# A minibinder against a RelE/ParE family toxin

The binder covered a mostly helical face of a type II toxin-antitoxin RelE/ParE family toxin from Bacteroidota, where aromatic and aliphatic side chains lay among polar and acidic ones, bordered by lysine-bearing strands.

Target sequence: MEKVVKKVIYSSKFFNDLQTIYLYGYEALGSTIADIFQEKILHLTYGLSYQSYLYPECRHLATKTQIYRNIILDDYLIIYRIKSTKIKVLRVLHGSRKIKTIKAVKKIKTK

Starting binder, 68 residues: DEDDEFEEAKYYFKRRERQYRRMMRKYRKFKKKGKGGAKKAEKAIRKIKRMLKMLKRMEEFLEKIEKQ

Backbone model:
């Protein structure tokens, strides 16, 4: 499966999360740092096209096939799901978010 | 499918842009009146302009990966 490059697609909730993170970073640290952090998140997610199994399973979204995984970047979890031909990036959440919120990630629509 | 997800993202960006532009118009009107809070309105406008730039950057990223 890692031999096949997969298409990376993004949920609208992920983009909303990015906006929240960007605003926080802009207010706390300035636009340069916020821009760099946003670019790093996007870069990491794009790399999932060929290394989706590199990152650990999201502990709160356990499945038999371990399709829900996360990239850990600082205090944030970039949560994504692996399918046969695509990777869907679902959310980027602060790791301190309540377990209920993380578990709700399964409800994000995919076709 | 992939085309539906791309179209949903484009719709999302368009909707958010409209929301930010409406908010910016509201703050510009308030600033024009010269009432107390004009400095807060200027700060809000600058923040909204930054958010619009960030939205454009995300949209450009999505378009770039779609072409590849």
């Amino acid at each position: 499966m890692e031999k096949v490059v997969k298409k990376v697609i993004y949920s609208s909730k992920f983009f909303n999360d990015l906006q929240t993170i960007y605003l926080y970073g802009y207010e706390a640290l300035g636009s340069t740092i916020a821009d760099i952090f946003q670019e790093k998140i996007l870069h990491l997610t794009y790399g999932l096209s060929y290394q989706s199994y590199l990152y650990p399973e999201c502990r709160h979204l356990a499945t038999k096939t371990q399709i829900y995984r996360n990239i850990i970047l600082d205090d944030y979890l970039i949560i994504y799901r692996i399918k046969s031909t695509k990777i869907k990036v679902l959310r980027v959440l602060h790791g301190s978010r309540k377990i209920k919120t993380i578990k709700a990630v399964k409800k994000i629509k995919t076709k | 499918d992939e085309d539906d997800e791309f179209e949903e993202a484009k719709y999302y960006f368009k909707r958010r842009e409209r929301q930010y532009r409406r908010m910016m118009r509201k703050y510009r009107k308030f600033k024009k009146k010269g009432k107390g809070g004009a400095k807060k309105a200027e700060k809000a406008i600058r923040k909204i302009k930054r958010m619009l730039k960030m939205l454009k950057r995300m949209e450009e990223f999505l378009e770039k990966i779609e072409k590849q």

Nothing here was measured: the structures were computed, and every change in binding reflects how a model judged the predicted interface. Each mutant carried swaps in the parent, the best binder so far, and those swaps were kept only if the mutant became the new parent.

1. K47L+R50W+R57Q changed three basic residues in the binder's second helix. Lys47 had paired with target Glu27, and both arginines with target Asp35. Basically, the swaps pushed predicted binding far downward. No reliable pose emerged, perhaps because three salt bridges disappeared together.

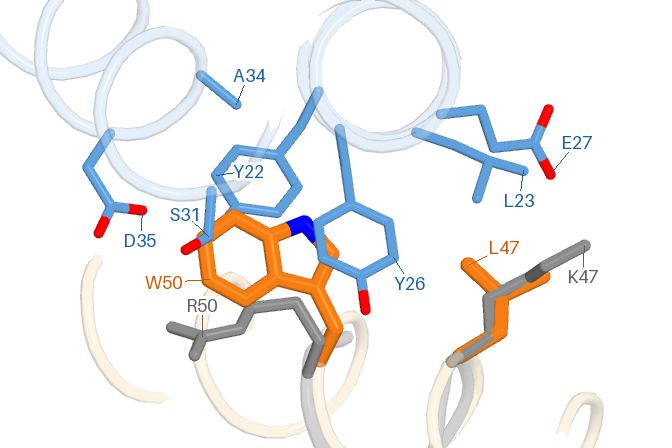
R50W and K47L overlaid on the parent's pose near target Tyr22, Tyr26, Glu27 and Asp35, with old side chains gray, new ones orange and target residues blue. The close-ups each come from a single predicted structure, whose polar contacts are dashed; the text counts only contacts that most of the models share.

2. I65F replaced an isoleucine lying against target Tyr10 and Tyr46. Upon this swap, the complex was predicted to form more readily, and the mutant became the parent. The phenylalanine kept the Tyr46 contact, while a shifted pose brought binder Phe6 against target Ile9 and Tyr10. That repositioning may have mattered as much as the new ring.

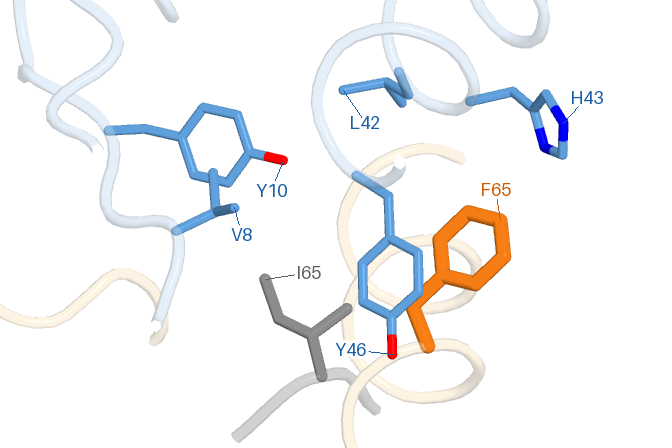
I65F beside target Tyr10, Leu42 and Tyr46.

3. D3M+K53R+M54G changed Asp3, paired with target Lys88; Lys53, which had no lasting contact; and Met54, resting against target Gln19, Tyr22 and Gln38. Here's what the trio did: it raised predicted affinity, making this the parent. The pose moved again. Arg53 bonded to target Tyr22 and Asp35, Gly54's backbone hydrogen-bonded to target Gln38, and Met3 found no stable partner. Arginine's reach and glycine's small size may have suited each other, though neither was tested alone.

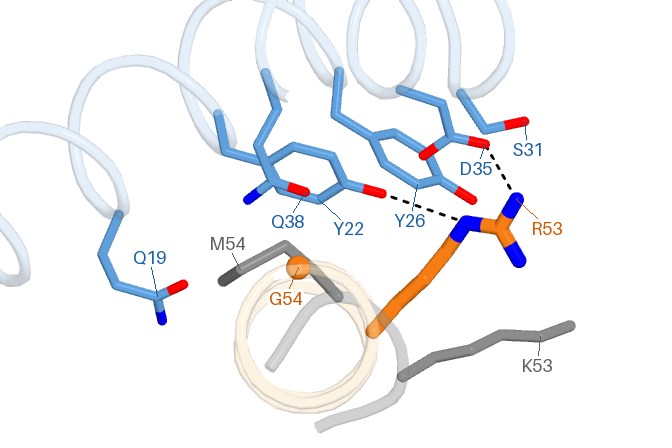
M54G and K53R among target Tyr22, Asp35 and Gln38.

4. K47Q+R57S+F65L altered residues touching target Leu23, Asp35, and Val8 and Tyr46, respectively. In the model, the combination appeared neutral. Ser57 gave up the salt bridge, but Gln47 hydrogen-bonded to target Glu27 and Leu65 met target Leu42 and Tyr46, possibly compensating.

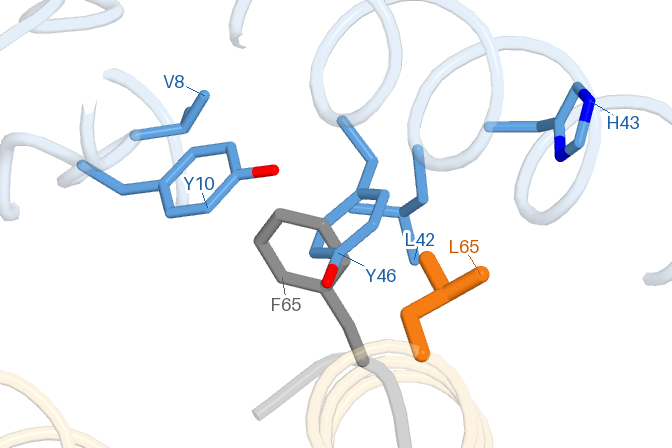
F65L beside target Val8, Leu42 and Tyr46.

5. R16Q+K47H+F65L changed Arg16, which grazed target Asn16; Lys47, against target Leu23; and Phe65, against target Val8 and Tyr46. The set was a large predicted loss for binding, with no dependable pose. Since mutant 4 had tolerated F65L, suspicion fell on the other swaps or the combination.

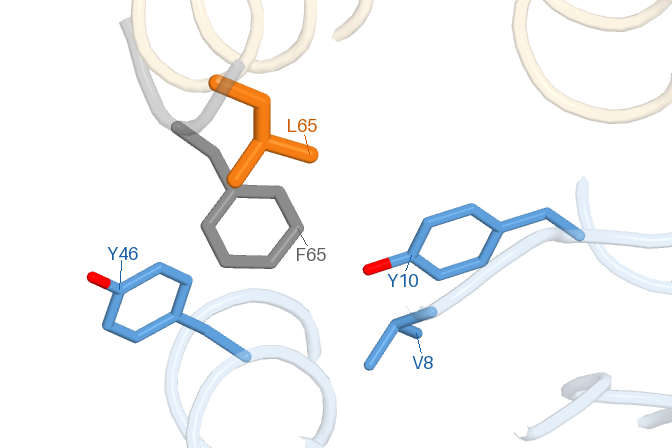
F65L overlaid on the parent's pose near target Val8, Tyr10 and Tyr46.

6. M51E+R53H+G54S changed Met51, against target Gln19 and Leu23; Arg53, bonded to target Tyr22 and Asp35; and Gly54, bonded to target Gln38. Basically, they pushed predicted binding downward. Glu51 lost the methionine's packing, and His53 made a hydrogen bond in place of the salt bridge. These losses probably outweighed Ser54's added contacts.

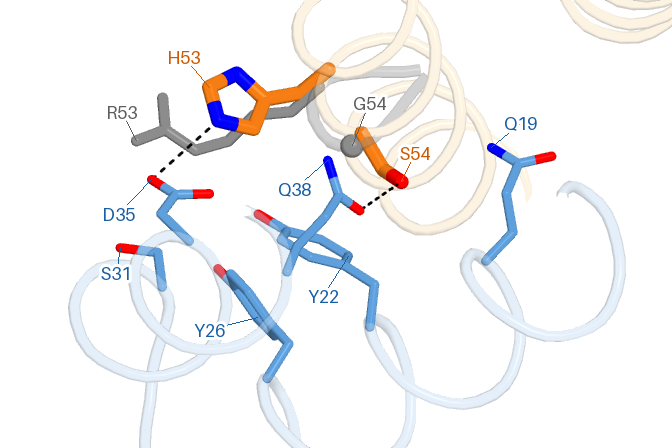
R53H and G54S near target Tyr22, Asp35 and Gln38.

7. E5D+R50I replaced Glu5, which touched target Ile9 and paired with Lys86, and Arg50, which lay against target Leu23 and Tyr26. With these swaps, the modelled complex formed more readily, and the mutant became the parent. Asp5 made little contact, whereas Ile50 nestled among target Tyr22, Leu23 and Tyr26. Binder Tyr12 and Arg16 also gained hydrogen bonds to target Gln19. Isoleucine plausibly suited this nonpolar patch, although the swaps were never separated.

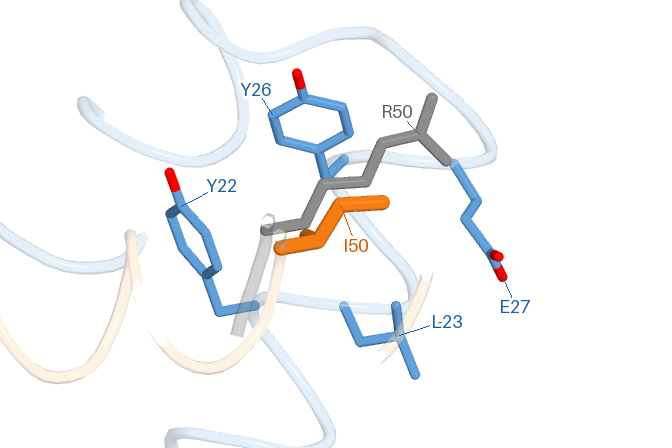
R50I among target Tyr22, Leu23 and Tyr26.

8. F13N replaced a first-helix ring that leaned on target Phe15. The effect on this binder was lower predicted affinity. Asn13 held no lasting contact, and binder Tyr12, Arg16 and Tyr20 lost interactions with target Gln19. The aromatic pairing had probably steadied this helix against the target.

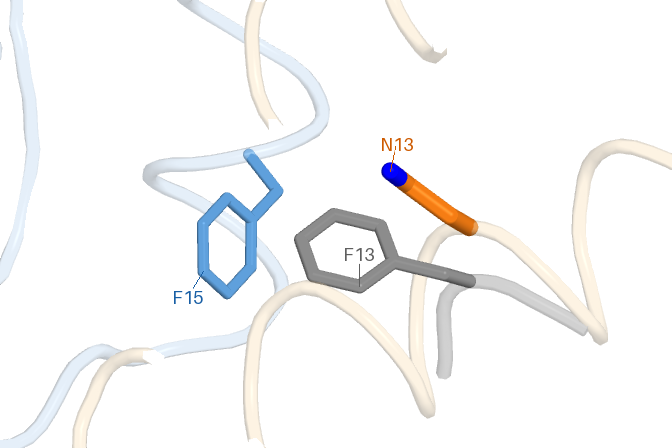
F13N beside target Phe15.

9. K47E reversed the charge of a lysine that touched target Leu23 and paired with Glu27. By the prediction, it appeared neutral. Glu47 kept the Leu23 contact despite the like charge nearby, suggesting that the salt bridge had contributed little.

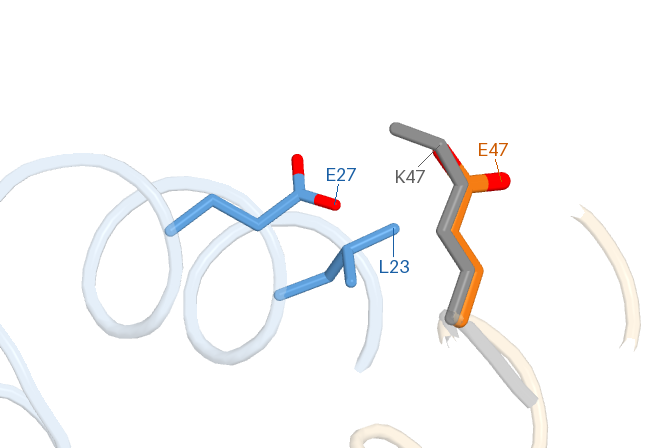
K47E near target Leu23 and Glu27.

10. I50L+M51F+M58I changed Ile50, against target Tyr22, Leu23 and Tyr26; Met51, against target Gln19 and Leu23; and Met58, among target Phe15, Leu18, Gln38 and Leu42. Together they were a large loss for predicted binding. Leu50 let go of Tyr22 and a few contacts elsewhere lapsed, but Phe51 and Ile58 kept their partners. The contacts did not explain so large a drop.

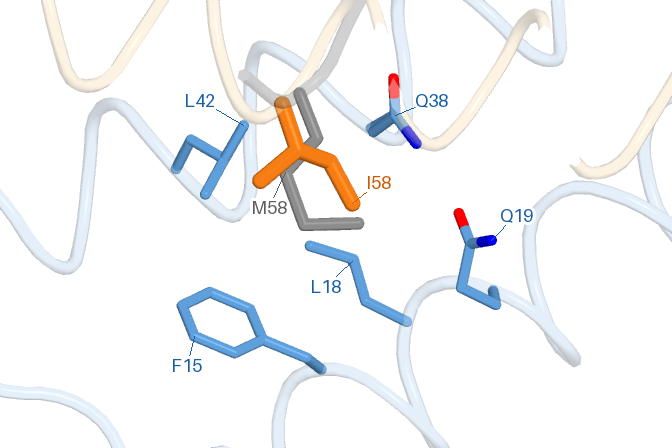
M58I among target Phe15, Leu18, Gln38 and Leu42.

11. A9I+Y20E+M58Y replaced Ala9, against target Phe15; Tyr20, hydrogen-bonded to target Gln19; and Met58, in the pocket by target Leu18. Basically, this sent computed binding sharply downward. Ile9 and Glu20 only skimmed the target, and Tyr58 lost target Gln38. Crowding around Phe15 or a weaker hold on Gln19 could have been responsible.

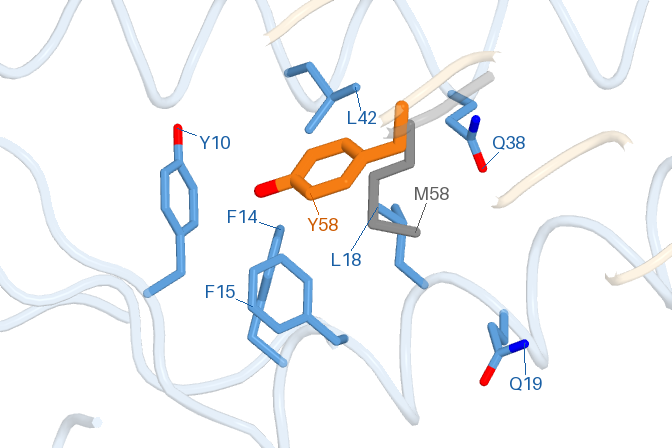
M58Y near target Phe15, Leu18, Gln38 and Leu42.

12. D4M+M58A changed Asp4, a loop residue paired with target Lys86, and the same pocket methionine. Upon these swaps, the complex was predicted to form about as readily. Ala58 hardly reached the target, while Met4 touched target Ser12 and Phe15 and made a backbone hydrogen bond with Tyr10. The new loop contacts might have offset the emptier pocket.

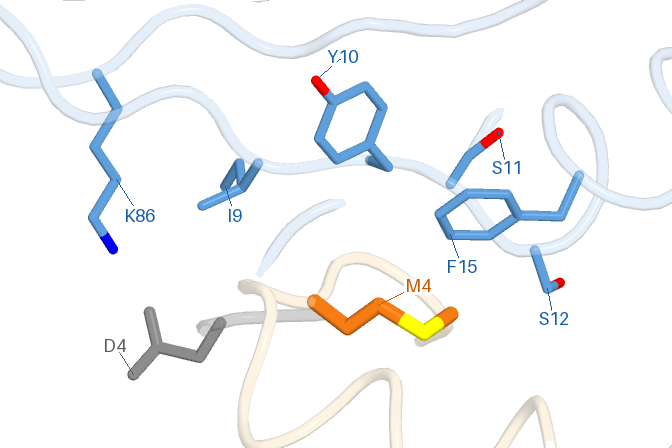
D4M near target Tyr10, Ser12, Phe15 and Lys86.

13. D4M alone again removed the aspartate paired with target Lys86. Here's what it did: it left predicted affinity about unchanged. Met4 made the same new contacts without any net gain. This weakened the case for compensation and suggested that Met58's side chain was dispensable, at least alongside Met4.

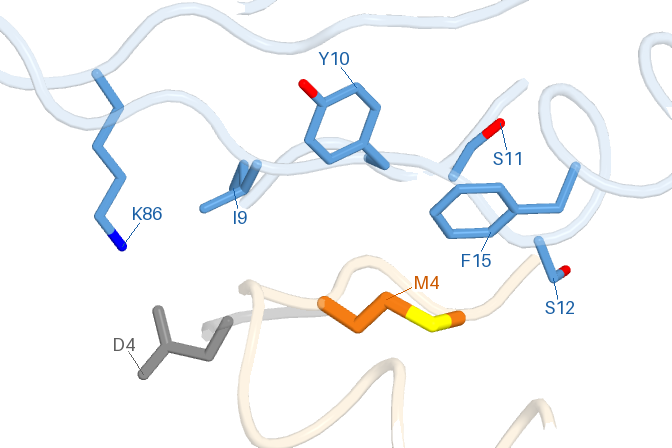
D4M beside target Ile9, Tyr10, Phe15 and Lys86.

14. M23L+L55N changed Met23, which had no persistent target contact, and Leu55, which rested against target Gln19. In the model, the pair appeared to compromise binding. Leu23 stayed off the interface, Asn55 only brushed Gln19, and the first helix lost interactions with that glutamine. L55N seemed the likelier cause.

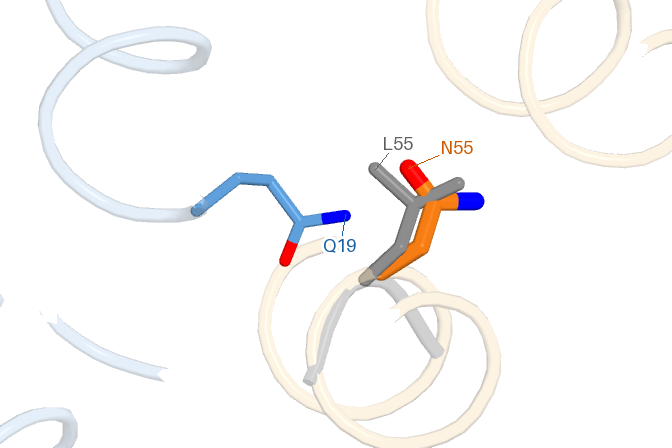
L55N beside target Gln19.

15. D4Q+R16L+F65I replaced residues contacting target Lys86, Gln19 and Tyr46, respectively. The trio was binding-neutral in the prediction. Gln4 hydrogen-bonded to target Lys7 and Lys86, Ile65 retained Tyr46, and Leu16 lost the Gln19 bond. New contacts from the binder's N-terminus may have balanced the losses.

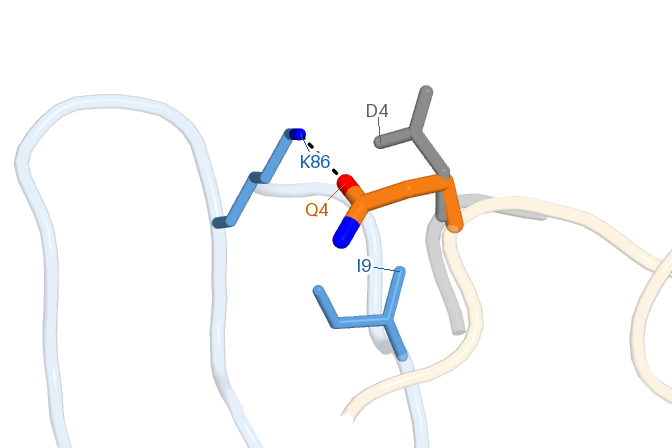
D4Q near target Ile9 and Lys86.

16. R57K exchanged an arginine that formed salt bridges with target Asp35 and Glu39. Basically, predicted binding stayed where it was. Lys57 kept only the Asp35 bridge, so the second was apparently expendable.

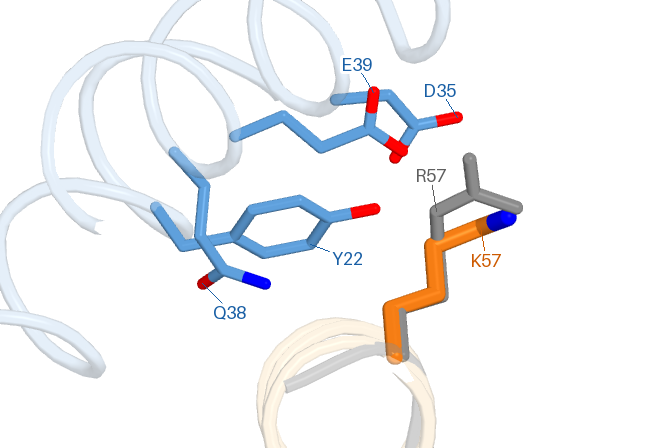
R57K near target Asp35 and Glu39.

17. L55N+R57K replaced the leucine against target Gln19 and the arginine between target Asp35 and Glu39. With both swaps, the modelled complex formed less readily. Lys57 behaved as before, and Asn55 hydrogen-bonded to Gln19. Because R57K alone had been neutral, this implicated L55N: a polar bond apparently could not replace leucine's packing.

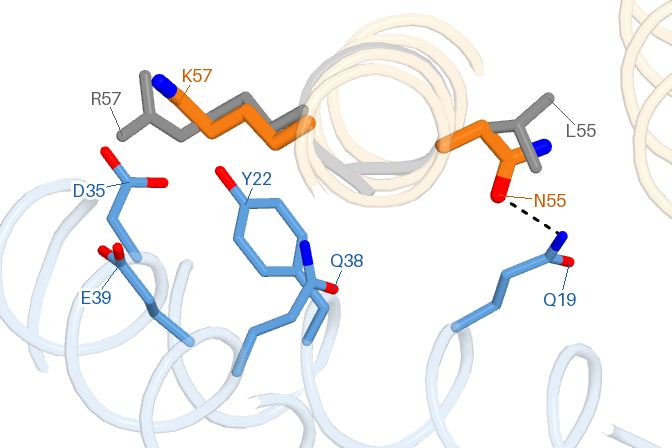
R57K and L55N near target Gln19, Asp35 and Glu39.

18. D5Q+A9Y+I50Y changed Asp5, grazing target Lys7 and Ile9; Ala9, against target Phe15; and Ile50, on the patch around target Tyr22. Their effect was to lower predicted affinity. Gln5 and Tyr9 bonded to the backbone of target Tyr10, and Tyr50 reached target Ser31 and Ala34 but left Leu23. The first helix lost interactions with target Gln19, perhaps displaced by the added bulk.

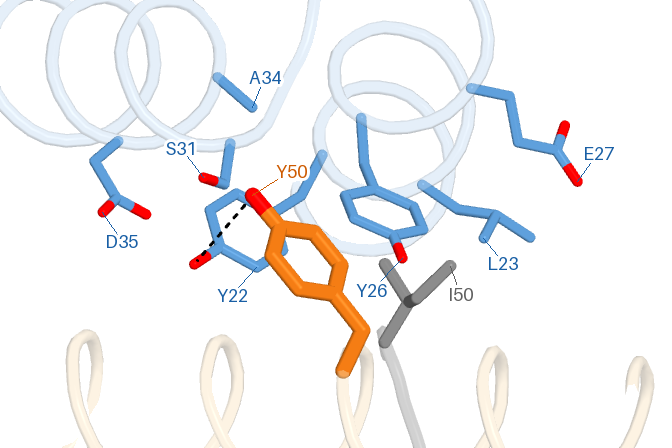
I50Y among target Tyr22, Tyr26, Ser31 and Ala34.

19. D1E+G54R+F65M changed Asp1, which had no regular partner; Gly54, bonded to target Gln38; and Phe65, against target Tyr46. By the computation, the set appeared neutral. In a shifted pose, Arg54 paired with target Asp35 and Glu39, Met65 touched target Val8, Tyr10 and Tyr46, and Glu1 stayed free. Lost first-helix bonds to target Gln19 may have cancelled these gains.

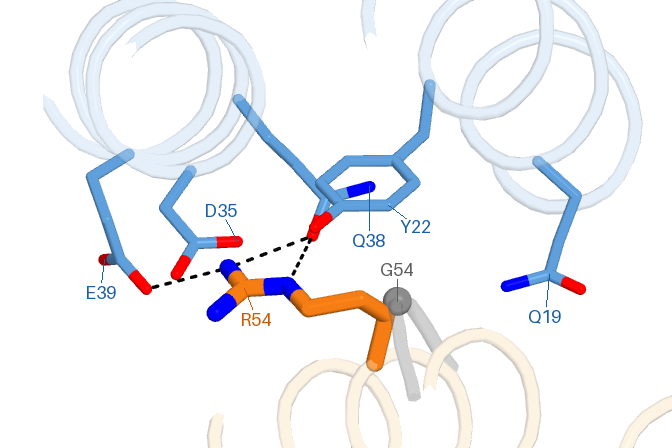
G54R near target Tyr22, Asp35, Gln38 and Glu39.

The best design was mutant 7, carrying D3M+E5D+R50I+K53R+M54G+I65F. Its interface was confidently modelled, and it was predicted to bind far better than the starting binder.

Final sequence: DEMDDFEEAKYYFKRRERQYRRMMRKYRKFKKKGKGGAKKAEKAIRKIKIMLRGLKRMEEFLEKFEKQ

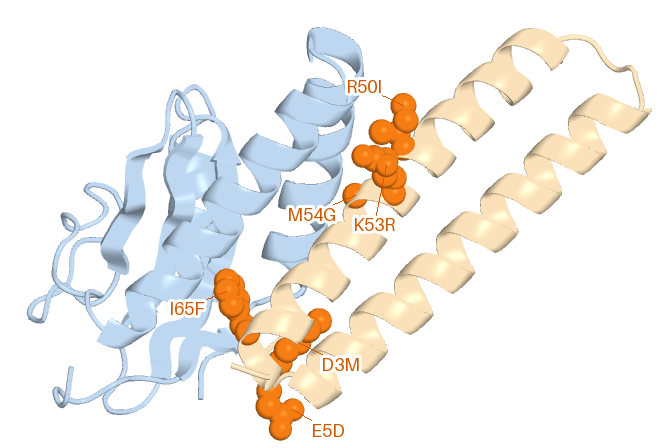
The final complex, with the target pale blue, the binder pale orange and side chains that differ from the start as orange spheres.

The predictions favored nonpolar contact around target Phe15 and Gln19. The clearest evidence supported binder Phe13 against the former and Leu55 against the latter, with asparagine a poor substitute for either. Less directly, they favored binder Ile50 and Met51 by target Leu23, Tyr20 at target Gln19, and Arg53 reaching target Tyr22 and Asp35. Binder position 65 suited a hydrophobic residue against target Tyr46: phenylalanine helped early, though other nonpolar residues were later tolerated in combinations.

Individual salt bridges from binder positions 4, 47 and 57 seemed negotiable, and position 54 did not strictly need glycine. The changes to avoid, all seen only in combinations, were stripping several positive charges from the second helix together, enlarging Ala9, and replacing Ile50 or Met51. At binder position 58, alanine was tolerated, whereas isoleucine and tyrosine appeared only in mutants predicted to bind far worse.